# Nanobody variants against the Tateyamaria phosphate/phosphite/phosphonate ABC transporter substrate-binding protein

Target sequence: MIAFLGMYDMPHAASAYDRLWAAIRDDLGAGPKNIDRSIDPWTAWQSLDLVLAQTCGLPYRARLFDQVNLVGTPDYGLRDCPKGYYYSYLVRRRGETRNLRDLVHGGTIAFNEPLSQSGWAAPVAYLADLGLGPVETMQTGAHLASARAVLAGHADYAAIDAITYLMWDYAEPQVFADLEAFTRTEPTPGLPFITSRTADPKPIAAAVTRAIDGLSAEDRDILMLKGLAQIPQESYRALPIPPLP

Starting nanobody, numbered sequentially along the chain: QLQLQESGPGLVKPSETLSLTCTVSGGSDIKSGYLWGWIRQPPGKGLEWIGHIVQSGYTDYNPSLENRVTISVDTSKNQFSLKLSSVTAADTAVYYCARGFAFGDYFEGPDFWYRGQGTLVTVSS

All structures and changes in binding described here are computed predictions rather than measurements.

## CDR1 and CDR2 near target residues 141–148

Step 1 makes the binder changes L35->Y/Y114->L. L35, in CDR1, rests against target G141, while Y114, in CDR3, only grazes target S38. With both in place, the binder is predicted to bind worse than the starting design, which is kept. No reliable pose emerges. Tyrosine may be too bulky for a spot so close to the target backbone, but the two changes cannot be judged separately.

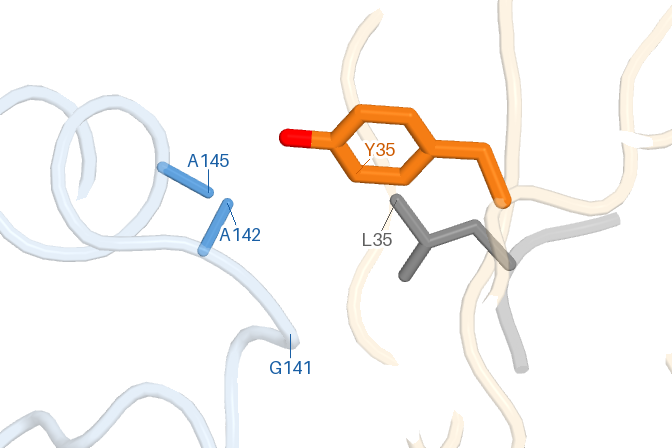
Binder change L35->Y near target G141, A142 and A145, with the old side chain gray, the new one orange and target residues blue. Here and below, any dashes link polar atoms that lie close in one sampled model; the text counts only contacts that most of the models share.

Step 2 modifies the binder through D60->Q/Y106->K/E108->F. D60 lies against target A145 and forms a salt bridge with target R148, Y106 has no steady partner, and E108 brushes target L144 and R148. Predicted affinity falls relative to the starting design, and the variant cannot be placed with confidence. Removing two acids near a target arginine while adding a lysine plausibly spoils the charge match.

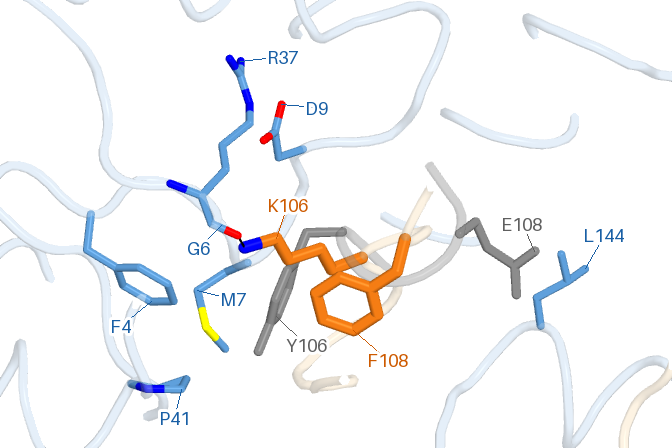
Binder changes Y106->K/E108->F, with target residues including M7, D9, P41 and L144.

Step 3, D60->Y/Y106->F/F112->I, again replaces the binder's partner for target R148 and the unengaged Y106, along with F112, which lightly touches target R37. The variant is expected to fall short of the starting design in binding. Its pose is uncertain. Neither glutamine nor tyrosine at binder position 60 can form the salt bridge, which suggests a cause shared with step 2, though neither step isolates it.

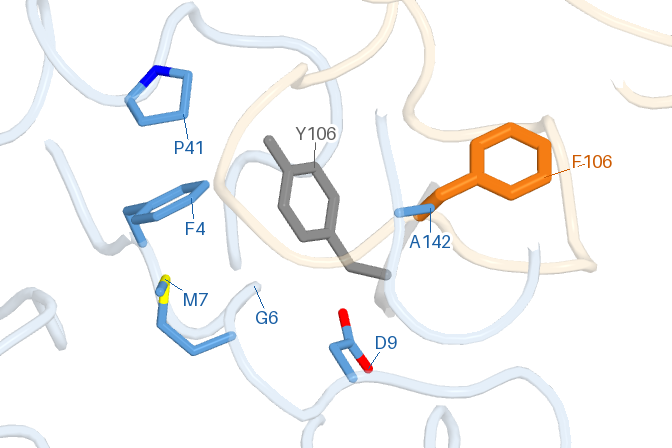
Binder change Y106->F, laid onto the earlier design's pose, with target residues including F4, M7 and P41.

## CDR3 between target D9 and E113

Step 4 is R99->N/A102->Q/G109->F. Binder R99 hydrogen-bonds to the backbone of target S38, A102 sits against target E113 and G141, and G109 makes no lasting contact. Predicted affinity is compromised, so the starting design remains the best so far. There is no dependable pose to interpret, but asparagine may lack the arginine's reach, and glutamine may crowd a space that fits alanine.

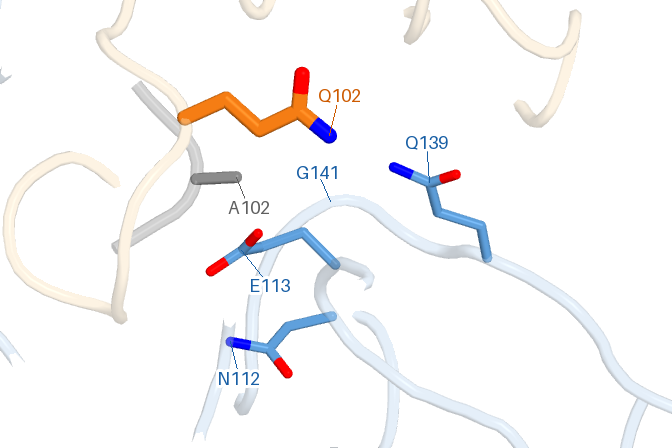
Binder change A102->Q among target N112, E113, Q139 and G141.

Step 5 is D105->T/G109->R. Binder D105 lies against target T164, and G109 has no steady partner. In the presence of this pair, modelled binding appears greatly enhanced, and the variant becomes the best design so far. T105 only skims target G6 and M7, whereas R109 forms a salt bridge with target D9, despite lying near the positive charge of target R37. The new charge pair is a likely contributor, although the threonine may also matter. Both changes are carried forward.

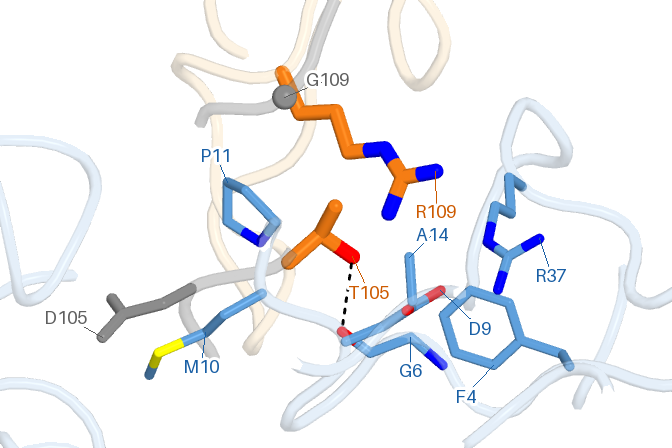
Binder changes D105->T/G109->R, with target residues including G6, D9 and R37.

Step 6 makes the single change F103->A. The binder's ring is surrounded by target M7, W45, C56, P59, E113 and L115. Set against the best design so far, the variant is far inferior in predicted binding. A103 reaches only target M7, and binder Y106 loses its contact with target M10. In this pose the phenylalanine seems to fill a largely hydrophobic pocket that a methyl group leaves mostly empty.

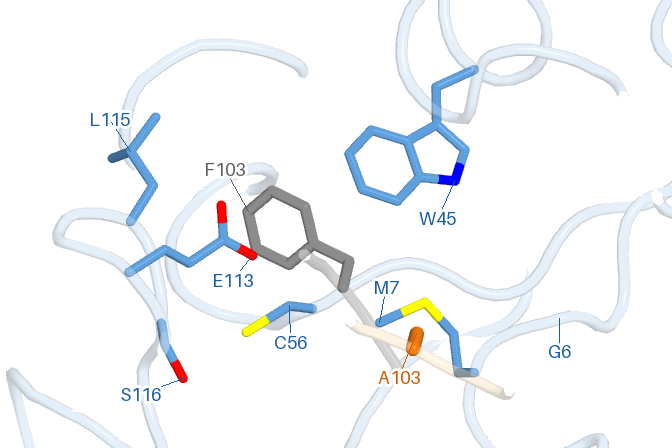
Binder change F103->A, with target residues including M7, W45, C56 and L115.

Step 7 is R109->N/F112->Y. Binder R109 pairs with target D9 close to target R37, and F112 leans on both of those residues. With these changes in place, the binder is predicted to bind about as well as before, and the step 5 design is kept. N109 gives up the salt bridge and touches target P11. Y112 keeps the ring's contacts, adds target G6, and hydrogen-bonds to target D9 and R37. Those bonds, along with relief from the repulsion between arginines, may offset the lost charge pair.

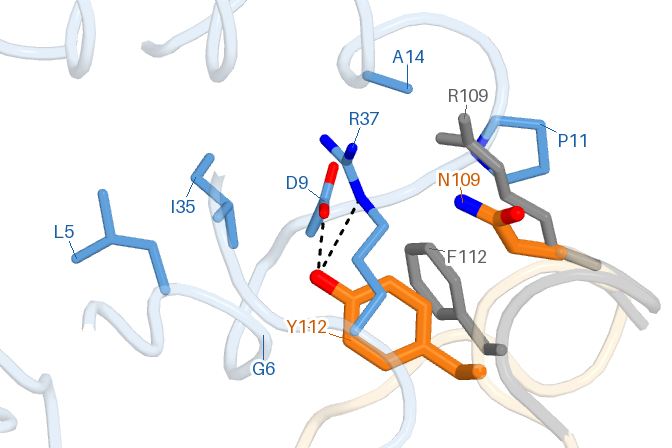
Binder changes R109->N/F112->Y, with target residues including G6, D9, P11 and R37.

## Around target D40 and residues 138–141

Step 8 alters the binder through V54->H/D111->H. V54, in CDR2, makes glancing contact with target Q139, T140 and G141, as D111 does with target S38. Computed affinity falls sharply against the best design so far. No trustworthy pose results, and such light contacts do not explain so large a loss. One possibility is that a histidine ring lacks room at one of these sites.

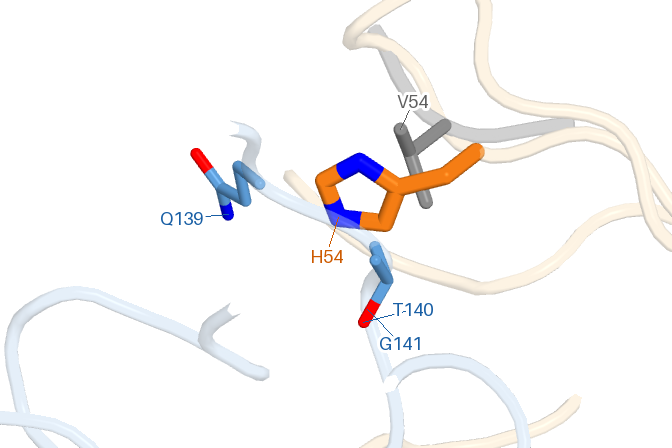
Binder change V54->H beside target Q139, T140 and G141.

Step 9 is Y34->R in CDR1, where the binder's tyrosine lies against target D40 and hydrogen-bonds to it. Given this change, the variant is expected to bind less well than the best design so far. R34 forms a salt bridge with target D40, and binder R109 no longer sits close to target R37. Both look favorable, so the contacts do not readily explain the result. A rigid ring with a hydroxyl may simply fit here better than a flexible, charged side chain.

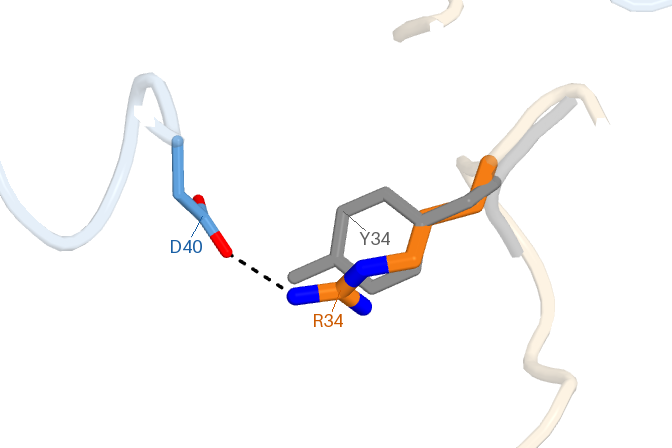
Binder change Y34->R beside target D40.

Step 10 is Y58->S in CDR2, where the binder's ring covers target M138 and T140. Predicted affinity is severely compromised relative to the best design so far, and the variant finds no well-defined pose. Because this change comes alone, the loss belongs to position 58. Serine keeps a hydroxyl but lacks the broad aromatic face, which probably provides important packing against the target's methionine and threonine.

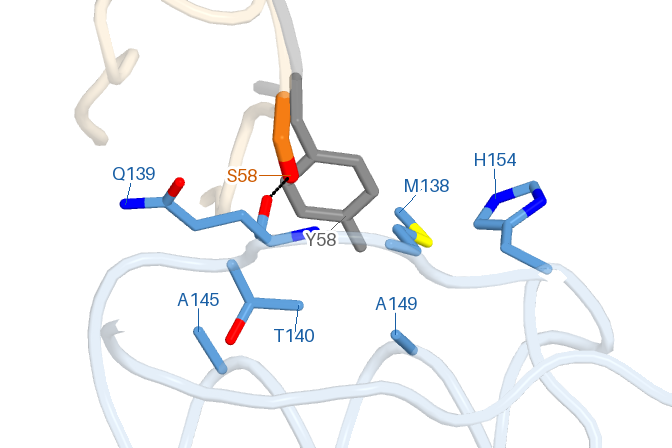
Binder change Y58->S, with target residues including M138, T140, A149 and H154.

## The middle of CDR3 and its neighboring loops

Step 11 is F101->L/Y106->A/F112->Y. In the best design so far, binder F101 contacts target I39, D40 and P41, Y106 contacts target M10, P11 and L144, and F112 contacts target D9 and R37. With the three changes present, modelled binding appears diminished.

L101 keeps only target P41, A106 touches only target G6, and binder F107 loses target A145. Meanwhile, Y112 adds target G6 and a hydrogen bond to target D9, binder H52 bonds to the backbone of target T140, and binder R99 pairs with target D40. The added polar contacts apparently do not repay the packing lost with the two rings.

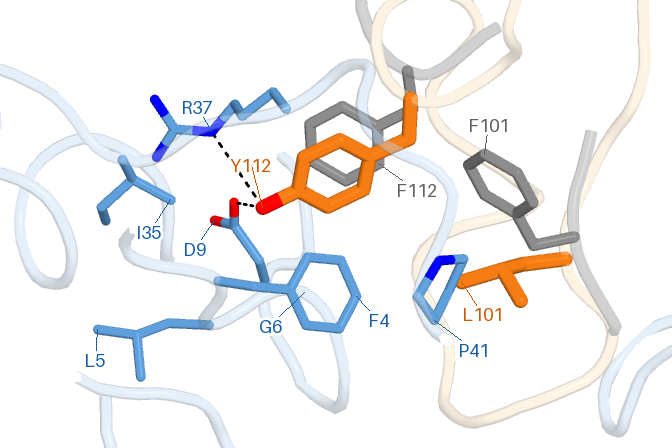
Binder changes F101->L/F112->Y, with target residues including G6, D9, R37 and P41.

Step 12 is L35->T/V54->N/T105->F. Binder L35 rests on target G141, V54 skims target Q139 through G141, and T105 just reaches target G6 and M7. Compared with the best design so far, the variant's predicted binding is far inferior. It has no reliable placement, so the cause is unresolved. Two aliphatic side chains near target G141 become polar, and phenylalanine may be too large for binder position 105.

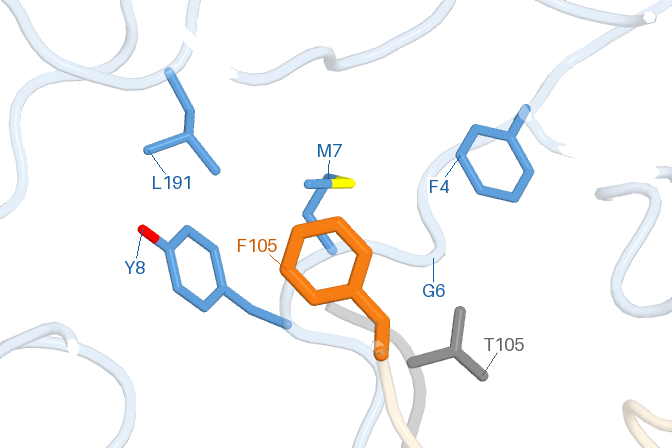
Binder change T105->F, laid onto the earlier design's pose, with target F4, G6, M7, Y8 and L191.

Step 13 is I30->S/T105->D/Y106->M. Binder I30, in CDR1, has no steady contact, T105 grazes target G6 and M7, and Y106 lies on target M10, P11 and L144. With these changes in place, the binder is predicted to bind better, and it replaces the step 5 design as the best so far.

The pose shifts. D105 now hydrogen-bonds to target Y86, S116, S118 and H143, although the like charge of target D161 is nearby. M106 settles against target F4, M7 and P41, while S30 remains unengaged. The backbone of binder G104 bonds to target N112 and E113, and binder Y58 reaches target H154. In exchange, binder Y34 loses its hydrogen bond to target D40, and binder F103 leaves target M7 and W45.

A cluster of hydroxyls and a histidine suits a carboxylate, which may account for the gain. Yet the starting design also has D105 without these bonds, so the aspartate's value probably depends on its neighbors and on the pose.

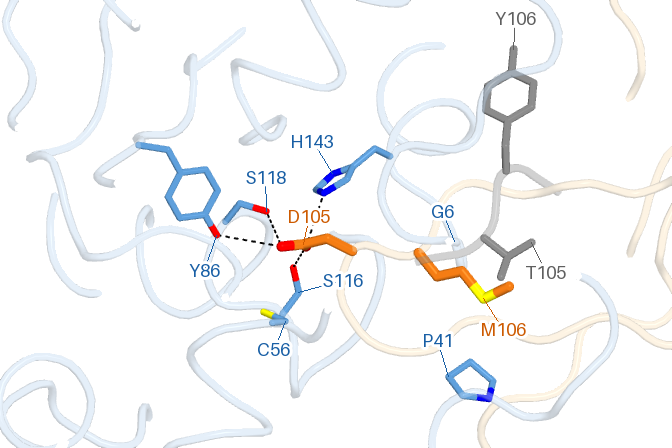
Binder changes T105->D/Y106->M, with the old binder laid onto the new pose and target residues including P41, Y86, S116, S118 and H143.

Step 14 applies F103->A to the step 13 design, in which the binder's ring lies against target P41 and W42. Predicted affinity rises, and the change is kept. A103 touches target P41 and W45, and CDR1 gains contacts: binder S30 and S32 hydrogen-bond to target D40, and binder K31 leans on target W42. The same change is very costly in step 6, where the ring occupies a pocket. With the ring already out of that pocket, trimming it plausibly lets CDR1 approach the target.

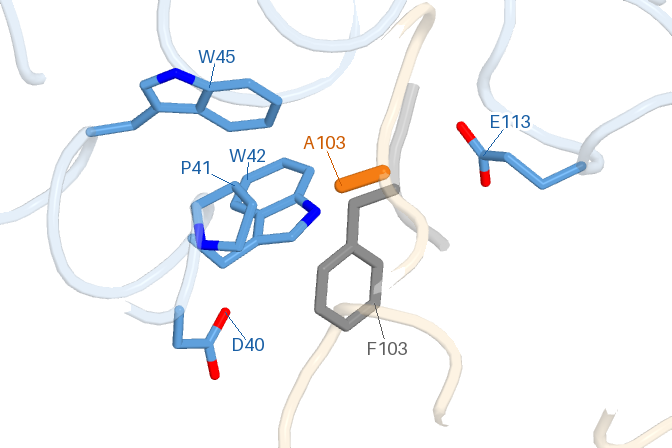
Binder change F103->A, with target D40, P41, W42, W45 and E113.

## The whole interface

The best design overall comes from step 14 and is predicted to bind far better than the start, with a confidently modelled interface. It carries I30->S/F103->A/Y106->M/G109->R, and position 105 has returned to its original aspartate.

Final nanobody: QLQLQESGPGLVKPSETLSLTCTVSGGSDSKSGYLWGWIRQPPGKGLEWIGHIVQSGYTDYNPSLENRVTISVDTSKNQFSLKLSSVTAADTAVYYCARGFAAGDMFERPDFWYRGQGTLVTVSS

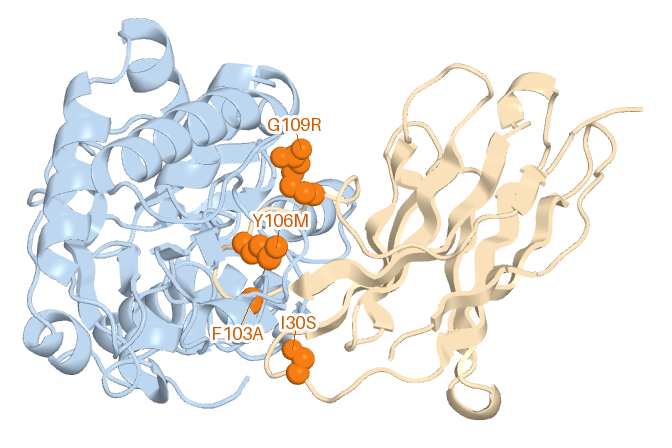
The final complex, with the target pale blue, the binder pale orange and side chains that differ from the start as orange spheres.

The predictions favor a CDR3 that places an aspartate at binder position 105 among target Y86, S116, S118 and H143. Small residues lead into it at 102–104, and hydrophobic side chains flank it: binder F101 on target I39 through P41, M106 on target F4, M7 and P41, and F107 on target M10, P11, L144 and W168. Target D9 appears to want a polar partner, either an arginine at binder position 109 or, as step 7 suggests, a tyrosine at 112.

Outside CDR3, the predictions favor an aromatic ring at binder position 58 against target M138 and T140, an acid at 60 facing target R148, and small hydrogen-bonding side chains at 30 and 32 beside target D40.

They argue against serine at binder position 58 and arginine at 34. Less directly, because the changes come in groups, they disfavor removing the charge of binder D60, shrinking F101, enlarging A102, or replacing L35 and V54 with polar or bulkier residues. Binder position 103 depends on the pose: a large ring is favored when it fills the pocket by target M7 and W45, and alanine once binder D105 occupies its polar site.